# Fitting an antibody to the gamma subunit of toluene-4-monooxygenase

A protein surface that mixes acidic, basic and nonpolar side chains poses a chemical problem: a binder must cover the greasy parts without stripping water from charges it cannot pair. Such a site, spread over helix, strand and loop, lies on our target, the gamma subunit of the toluene-4-monooxygenase hydroxylase from Ectopseudomonas mendocina.

Target sequence: SAFPVHAAFEKDFLVQLVVVDLNDSMDQVAEKVAYHCVNRRVAPREGVMRVRKHRSTELFPRDMTIAESGLNPTEVIDVVFEE

Starting antibody Fv: VH: QLQLQESGPGLVKPSETLTLTCTVSGGSISSLDYLWVWIRQPPGKGLEWIGHIYSSGLAYYNPSLKSRVTVSVDTSKNQFSLKLNSVAATDTALYYCARAYYRGFLRYFDIWGQGTLVTVSS VL: QSALTQPASVSGSPGQSITISCTGTSSDVGFFNFVSWYQQHPGKAPELMIYKVNKRPSGVSDRFSGSKSGNTASLTISGLQAEDEADYYCSSQISYDTVVFGGGTKLTVL

Computed backbone of the complex, before any changes:
């Protein structure tokens, strides 16, 4: 089922509303967010993409689903590259 | 060592559905470091990426085939599959499955199956 | 589907160096940092020769090298040998979710 989030991708200057799914893993969320900004406003790069609540220091596990995350619809998430 | 083996029919009639399966042996399909790929090669022609799938079930497809193609994964059988609807003579090709290592947008196909020839003929 | 342009054929004599080019569009420049190259002998599956522009996987001869400039990648084979006669393909993403192969280059060793 559809689940809207506001996504801030690392090095992007825009925050975008992206529709994901309750059953999406965080890897799938990251890929769906990247679709909207990579090779447009953000250069492609090497590195694992990770998802967190906006400004949180904790990254969601890669295989955690949206349904498991405790996120509410329209919440702001960050997508960042893990170092 | 990890190996990939394609299986499926060698002959399919026009307008029917082609289904191929790739069996992964010597390693697990459930990896966060790899994605699973279908590539084809018409006789005497070049390689064409069909699509790929993560072990999570997220799949991406060649835009020219997207309306007719589905890729799926069955982690319990250590297999992934290609379904191509409404085939025509132009779908005659050697079909390969492959594994891709990935890290963000770094991607390369490090292990390939031997290929299986599929002929579309009435 | 061949958004990546390769010469149809190249040839060289044993011991020479040859270069195979792979050219995308200017919109692909960011993805060209991740270009990979594949060798395919007749009747065989392709094999990875170069990834990430210029990296060799274990077991690939150091006679094979890669480079890029802008949206053009190059595979160079030095000390050409009869066994190098094969088809060569480059590969790159052209968007975050779309992968393409070049049209292929037939290398003939004379």
């Amino acid at each position: 089922s559809a689940f809207p989030v506001h996504a801030a991708f690392e090095k992007d200057f825009l925050v975008q509303l992206v529709v994901v799914d309750l059953n999406d893993s965080m890897d799938q969320v990251a890929e769906k967010v990247a679709y909207h900004c990579v090779n447009r406003r953000v250069a492609p790069r090497e590195g694992v993409m990770r998802v967190r609540k906006h400004r949180s220091t904790e990254l969601f596990p890669r295989d955690m689903t949206i349904a498991e995350s405790g996120l509410n619809p329209t919440e702001v998430i960050d997508v960042v590259f893990e170092e | 060592q990890l190996q990939l083996q394609e299986s499926g029919p060698g002959l399919v009639k026009p307008s029917e559905t082609l289904t191929l399966t790739c069996t992964v042996s010597g390693g697990s399909i459930s990896s966060l470091d790899y994605l699973w790929v279908w590539i084809r090669q018409p006789p005497g022609k070049g390689l064409e990426w069909i699509g790929h799938i993560y072990s999570s079930g997220l799949a991406y497809y060649n835009p020219s085939l997207k309306s007719r193609v589905t890729v799926s994964v069955d982690t319990s059988k250590n297999q992934f599959s290609l379904k191509l609807n409404s085939v025509a003579a132009t779908d005659t090709a050697l079909y390969y499955c492959a594994r891709a290592y990935y890290r963000g947008f770094l991607r390369y196909f490090d292990i390939w199956g031997q290929g299986t020839l599929v002929t579309v003929s009435s | 589907q061949s958004a990546l342009t390769q010469p149809a054929s190249v040839s060289g004599s044993p011991g020479q160096s040859i270069t195979i080019s792979c050219t995308g569009t200017s919109s692909d420049v960011g993805f060209f940092n991740f270009v990979s190259w594949y060798q395919q002998h007749p009747g065989k599956a392709p094999e990875l020769m170069i990834y990430k522009v210029n990296k060799r996987p274990s077991g690939v001869s150091d006679r094979f090298s890669g480079s890029k400039s802008g949206n053009t990648a190059s595979l160079t084979i030095s000390g050409l040998q009869a066994e190098d006669e094969a088809d060569y393909y480059c590969s790159s993403q052209i968007s975050y979710d779309t992968v393409v192969f070049g049209g292929g280059t037939k290398l003939t060793v004379l």

Residues are numbered sequentially along each chain, not by an antibody scheme. All structures and binding outcomes here are computed rather than measured. Each mutant is made from, and compared with, the parent sequence, meaning the best design so far. The starting design has no reliable predicted binding position.

## Mutant 1

With tryptophan in place of heavy-chain Phe105 and tyrosine in place of light-chain Phe31, is the antibody expected to keep, gain or lose binding?

Prediction: Likely to stay just as poor.

Neither version settles convincingly on the target, so there are no dependable contacts to compare. Both swaps are dropped.

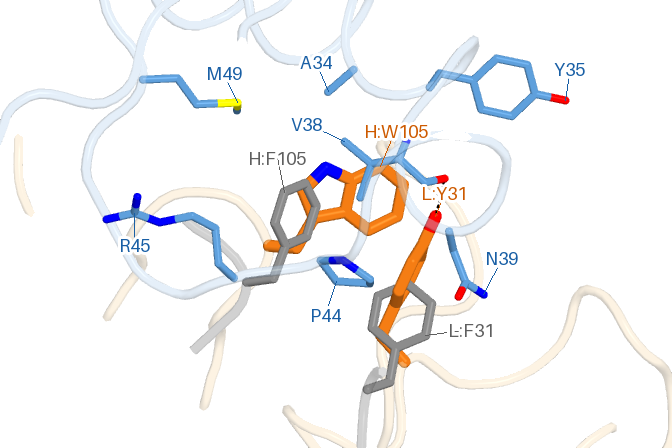
Tryptophan in place of heavy-chain Phe105 and tyrosine in place of light-chain Phe31, with old side chains gray, new ones orange, and target residues, including Tyr35, Val38 and Pro44, blue. Only one of the repeated predictions is pictured each time, with dashes for its possible hydrogen bonds; the text follows the consensus of the predictions, so the two can differ.

## Mutant 2

With phenylalanine in place of heavy-chain Tyr54 and glycine in place of heavy-chain Ser56, does predicted binding go down?

Prediction: No, it goes up sharply instead.

A defined complex appears. Heavy-chain Phe54 rests against target Glu31, while heavy-chain Gly56 makes no lasting contact. Each swap removes a hydroxyl, and glycine adds backbone freedom, which may let this loop fit the target helix. Neither can be credited alone, and both carry forward.

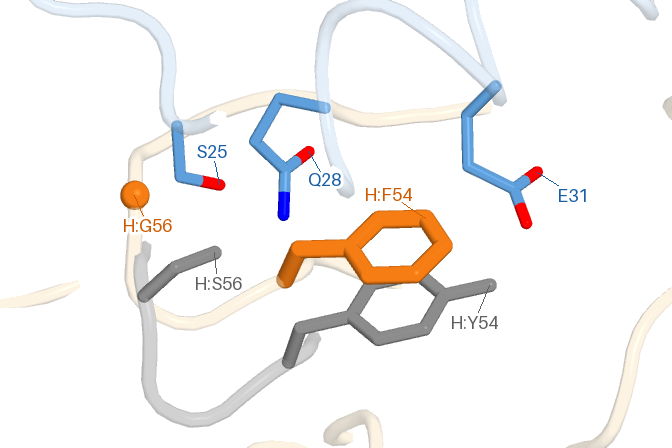
Phenylalanine in place of heavy-chain Tyr54 and glycine in place of heavy-chain Ser56, with target Ser25, Gln28 and Glu31.

## Mutant 3

Is a mutant with arginine in place of heavy-chain Leu32, serine in place of heavy-chain Phe54 and asparagine in place of light-chain Ser95 a predicted improvement over the parent sequence?

Prediction: No, it is a large step backward.

In the parent, heavy-chain Leu32 lies against target Arg62 and hydrogen-bonds to it through the backbone. Heavy-chain Phe54 covers target Glu31, and light-chain Ser95 grazes target Asn39. The mutant cannot be placed reliably, perhaps because the new arginine repels target Arg62 or the lost ring leaves a gap. The parent stays.

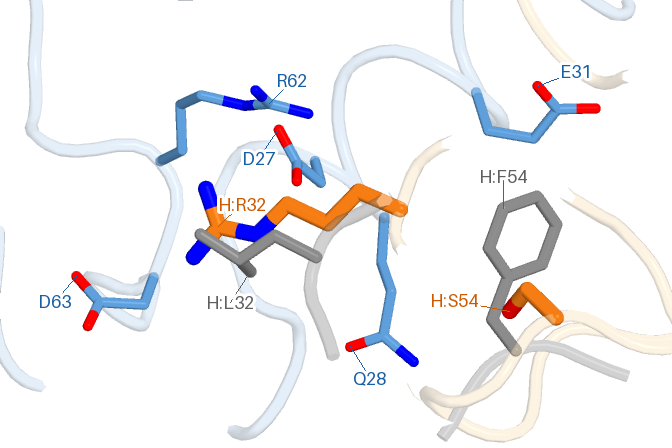
Arginine in place of heavy-chain Leu32 and serine in place of heavy-chain Phe54, with target Glu31, Arg62 and Asp63.

## Mutant 4

Are tryptophan in place of heavy-chain Phe105 and asparagine in place of light-chain Thr98 together expected to enhance or reduce affinity?

Prediction: Expected to enhance it.

Like phenylalanine, tryptophan touches target Pro44 and forms a backbone hydrogen bond with target Arg45, but it also reaches target Val38 and Asn39. Light-chain position 98 has no persistent contact either way. Elsewhere, light-chain Asp97 gains a hydrogen bond to target Tyr35, and light-chain Tyr96 loses one to target Glu31. The larger ring plausibly helps, although it does not rescue Mutant 1. Both swaps carry forward.

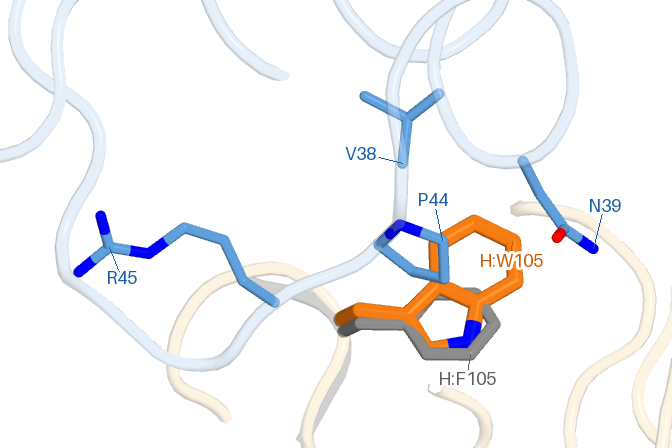
Tryptophan in place of heavy-chain Phe105, with target Val38, Asn39, Pro44 and Arg45.

## Mutant 5

Claim: a light chain with isoleucine in place of Asp28, serine in place of Asn54 and phenylalanine in place of Tyr96 improves predicted binding. Agree or disagree?

Prediction: Disagree; it is far worse.

Of these residues, only light-chain Tyr96 steadily touches the target, at Glu31, Ala34, Tyr35 and Val38. Phenylalanine keeps the ring, yet the complex becomes uncertain. The contacts do not explain this, and the swaps are dropped.

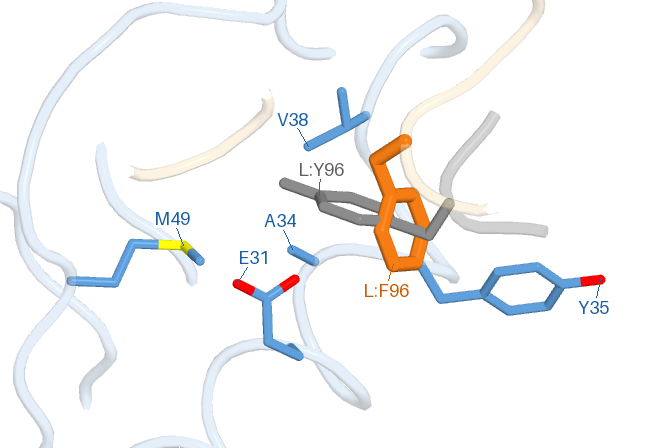
Phenylalanine in place of light-chain Tyr96, with target Glu31, Ala34, Tyr35, Val38 and Met49.

## Mutant 6

Do asparagine in place of heavy-chain Ser31 and leucine in place of light-chain Phe32 strengthen or weaken the modelled complex?

Prediction: Neither; it stays about level.

Heavy-chain position 31 has no steady contact before or after. Leucine gives up phenylalanine's contacts with target Ala43 and Pro44, and some packing on target Lys32 and Tyr35 also goes. In possible compensation, light-chain Phe34 reaches target Pro44 and light-chain Asp28 hydrogen-bonds to target Asn39. The parent sequence stays.

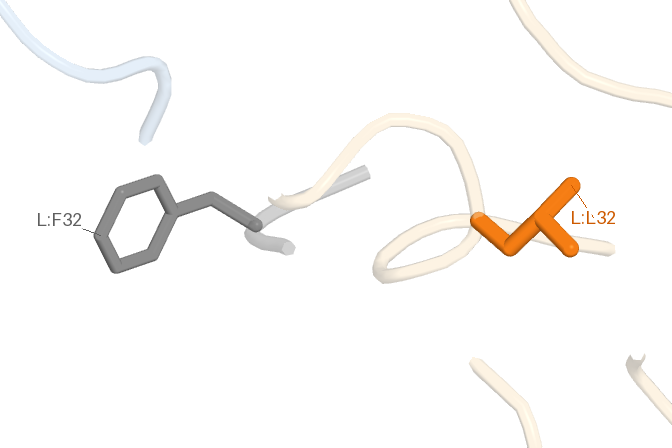
Leucine in place of light-chain Phe32, with the old binder overlaid on the new pose and no target residue near enough to draw.

## Mutant 7

Is a heavy chain with aspartate in place of Leu32, asparagine in place of Tyr60 and tyrosine in place of Trp105 expected to keep, gain or lose binding?

Prediction: Likely to lose a great deal.

The parent's leucine meets target Arg62, its tyrosine meets target Tyr35, and its tryptophan spans target Val38, Asn39 and Pro44. The mutant has no dependable placement. Every swap reduces nonpolar surface, a plausible shared cause, and none is kept.

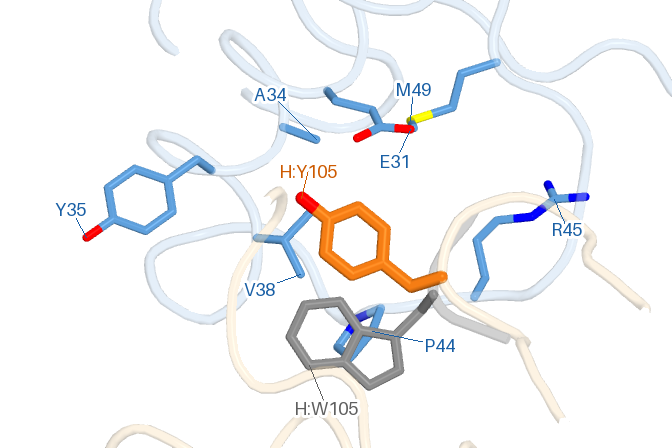
Tyrosine in place of heavy-chain Trp105, with target residues including Val38, Pro44, Arg45 and Met49.

## Mutant 8

With serine in place of Leu58, aspartate in place of Arg103 and threonine in place of Arg107, all in the heavy chain, does predicted binding go down?

Prediction: Yes, steeply.

In the parent, heavy-chain Leu58 touches target Gln28 and Lys32. Heavy-chain Arg103 lies along target Gly47 and Val48, pairing backbones with the glycine, and heavy-chain Arg107 forms a salt bridge with target Glu31. No credible complex remains. Trading positive charge for negative probably suits this carboxylate-bearing site badly, though lost packing may matter too. The parent stays.

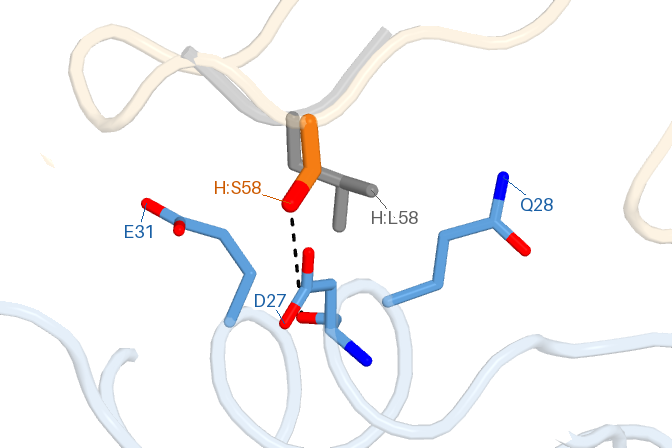
Serine in place of heavy-chain Leu58, with the old binder overlaid on the new pose beside target Asp27, Gln28 and Glu31.

## Mutant 9

Is a mutant with aspartate in place of heavy-chain Leu32, asparagine in place of heavy-chain Leu106 and aspartate in place of light-chain Phe34 a predicted improvement?

Prediction: No, it is a major step backward.

All three original side chains lean on charged target residues: the first on Arg62, the second on Glu46, and the third on Arg45 and Glu46. Such residues have hydrocarbon stems, which short polar replacements may cover poorly, and aspartate could also repel target Glu46. The mutant finds no clear position and is set aside.

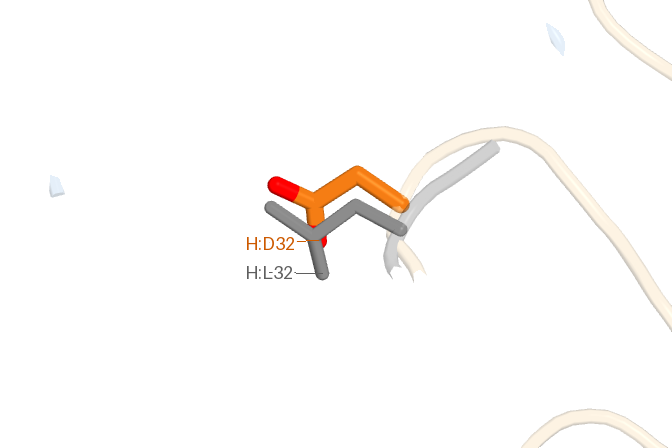
Aspartate in place of heavy-chain Leu32, with the old binder overlaid on the new pose and no target residue near enough to draw.

## Mutant 10

Are asparagine in place of heavy-chain Ser31, glutamate in place of light-chain Gly30 and arginine in place of light-chain Val99 expected to enhance or reduce affinity?

Prediction: Expected to enhance it.

Only the glutamate gains direct contact, reaching target Ala43 and Pro44 where glycine offers no side chain. Heavy-chain Trp105 trades target Asn39 for target Met49 and Phe81, and heavy-chain Tyr60 hydrogen-bonds to target Glu31. Heavy-chain Leu58 leaves target Lys32, and light-chain Phe32 leaves target Ala43. A more nonpolar seat for the tryptophan may contribute to the gain. All three swaps carry forward, although the asparagine also appears in the level Mutant 6.

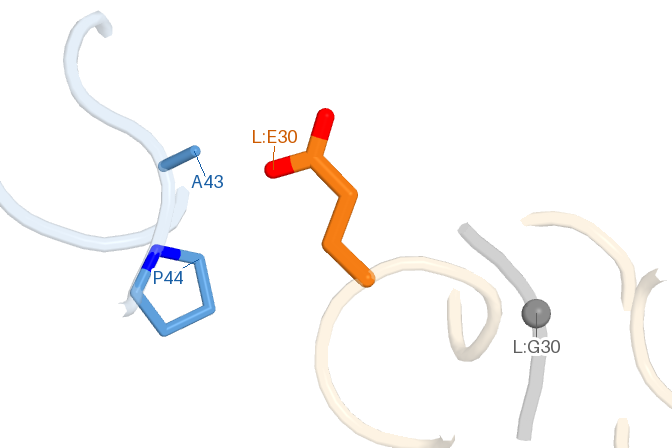
Glutamate in place of light-chain Gly30, with the old binder overlaid on the new pose beside target Ala43 and Pro44.

## Mutant 11

Claim: glutamate in place of heavy-chain Phe54, threonine in place of light-chain Phe31 and isoleucine in place of light-chain Tyr96 make a better predicted binder. Agree or disagree?

Prediction: Disagree; it is much worse.

Three interface rings go at once, and the placement becomes unreliable. In the parent, heavy-chain Phe54 covers target Glu31, and light-chain Phe31 covers target Asn39 and Pro44. Light-chain Tyr96 hydrogen-bonds to target Glu31 while resting on target Ala34, Tyr35 and Val38. Lost packing and repulsion between glutamates are both plausible causes. The parent stays.

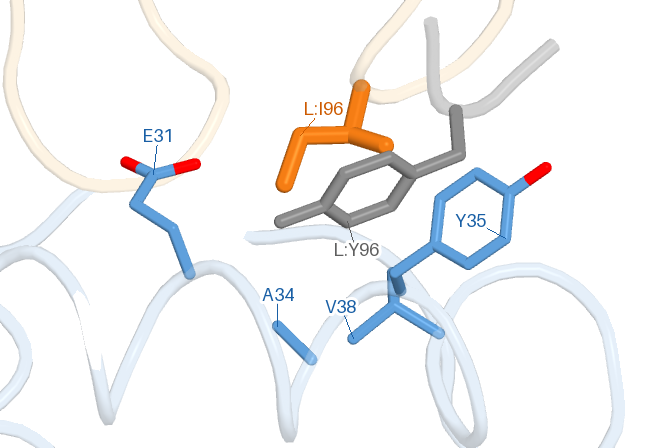
Isoleucine in place of light-chain Tyr96, with target Glu31, Ala34, Tyr35 and Val38.

## Mutant 12

Do serine in place of heavy-chain Phe54, phenylalanine in place of heavy-chain Trp105 and glycine in place of light-chain Asn33 strengthen or weaken the modelled complex?

Prediction: They weaken it greatly.

Serine loses touch with target Glu31. The smaller ring at heavy-chain position 105 keeps target Val38, Pro44 and Arg45 but misses Met49 and Phe81. Light-chain position 33 has no lasting contact either way. Target Glu31 also loses its hydrogen bond with heavy-chain Tyr60 and its salt bridge with heavy-chain Arg107. A new backbone hydrogen bond from heavy-chain Gly56 to target Gln28 apparently cannot compensate, and the swaps are dropped.

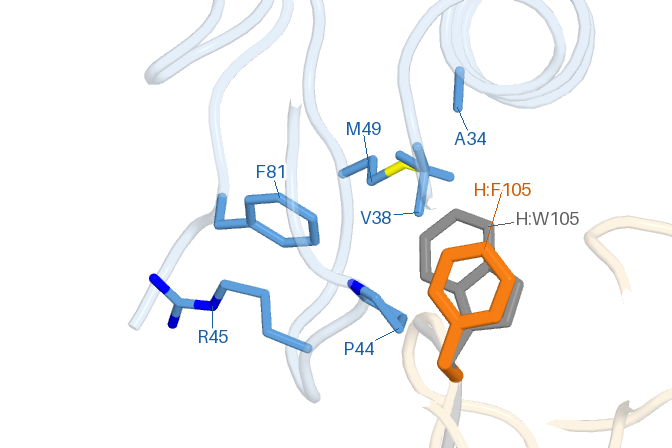
Phenylalanine in place of heavy-chain Trp105, with target Val38, Pro44, Arg45, Met49 and Phe81.

## Mutant 13

With lysine in place of heavy-chain Tyr60, threonine in place of light-chain Phe31 and methionine in place of light-chain Asp97, is the antibody expected to keep, gain or lose binding?

Prediction: Likely to lose binding.

Despite its charge, lysine fails to replace tyrosine's hydrogen bond to target Glu31. Threonine only brushes target Asn39 and Pro44, which phenylalanine covers. Heavy-chain Trp105 again loses target Met49 and Phe81. Methionine meets target Tyr35 more fully than aspartate does, but this and some new packing elsewhere seem insufficient. The parent sequence stays.

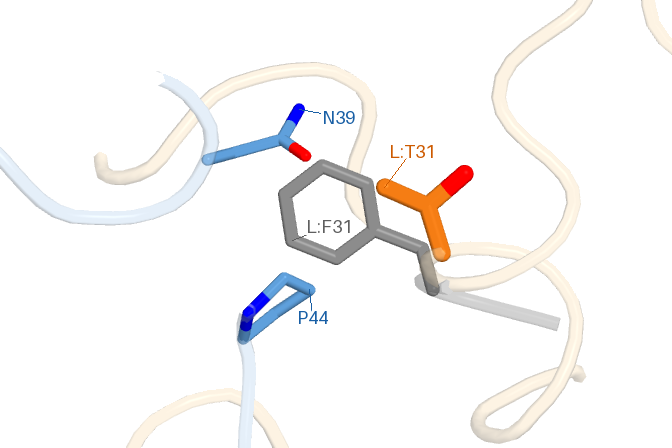
Threonine in place of light-chain Phe31, with target Asn39 and Pro44.

## Mutant 14

With isoleucine in place of heavy-chain Leu35, lysine in place of heavy-chain Tyr102 and phenylalanine in place of light-chain Tyr96, does predicted binding go down?

Prediction: No, it goes up instead.

Light-chain Phe96 keeps the packing on target Ala34, Tyr35 and Val38. Both this ring and heavy-chain Tyr60 now rest against target Glu31 instead of hydrogen-bonding to it. Heavy-chain position 35 still has no steady contact. The lysine exchanges a hydrogen bond to target Arg62 for a close approach of like charges, which does not explain a gain. New backbone hydrogen bonds from heavy-chain Gly57 and Leu58 to target Gln28 might.

All three swaps are kept. Mutant 5 shares the phenylalanine, so its loss probably reflects its other swaps or its different parent.

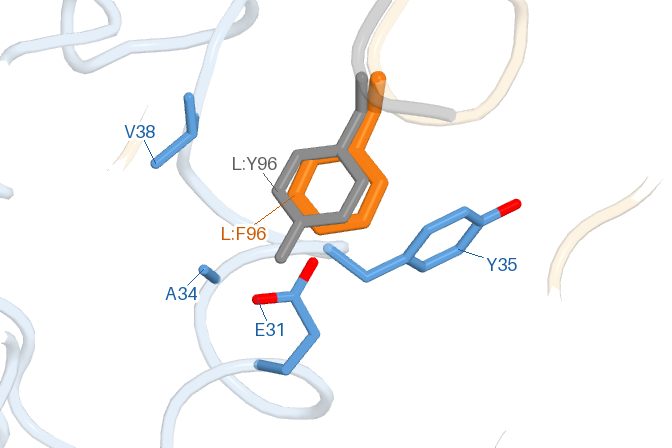
Phenylalanine in place of light-chain Tyr96, with target Glu31, Ala34, Tyr35 and Val38.

## The resulting design

Mutant 14 is the best overall, with a confidently modelled interface and far better predicted binding than the start. It carries heavy-chain Asn31, Ile35, Phe54, Gly56, Lys102 and Trp105, and light-chain Glu30, Phe96, Asn98 and Arg99.

Final sequence: VH: QLQLQESGPGLVKPSETLTLTCTVSGGSISNLDYIWVWIRQPPGKGLEWIGHIFSGGLAYYNPSLKSRVTVSVDTSKNQFSLKLNSVAATDTALYYCARAYKRGWLRYFDIWGQGTLVTVSS VL: QSALTQPASVSGSPGQSITISCTGTSSDVEFFNFVSWYQQHPGKAPELMIYKVNKRPSGVSDRFSGSKSGNTASLTISGLQAEDEADYYCSSQISFDNRVFGGGTKLTVL

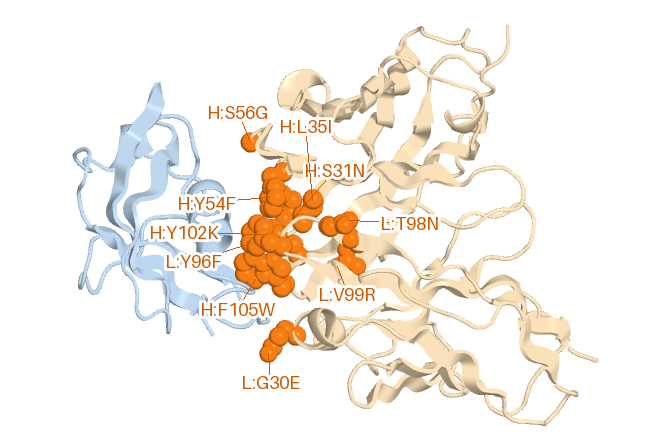
The whole final complex, with the target pale blue, the binder pale orange, and side chains that differ from the start as orange spheres.

## What this target wants

Because every mutant combines swaps, preferences at single positions are inferences. The predictions favor tryptophan at heavy-chain position 105, spanning target Ala34, Val38, Pro44, Met49 and Phe81 while its loop pairs backbones with target Arg45 and Gly47. They also favor aromatic rings against the target helix, at heavy-chain positions 54 and 60 and light-chain position 96. Light-chain Glu30, Phe31 and Phe34 cover the loop around target Pro44.

At the edges, the favored design keeps leucines at heavy-chain positions 32, 58 and 106, and heavy-chain Gly56 and Gly57 offer their backbone to target Gln28. Salt bridges join heavy-chain Asp33, Arg103 and Arg107 to target Arg62, Glu83 and Glu31, respectively, and light-chain Lys52 to target Glu46.

The predictions disfavor shrinking the tryptophan, removing those arginines, or replacing contacting rings and leucines with small polar or charged side chains, even where an opposite charge lies nearby on the target.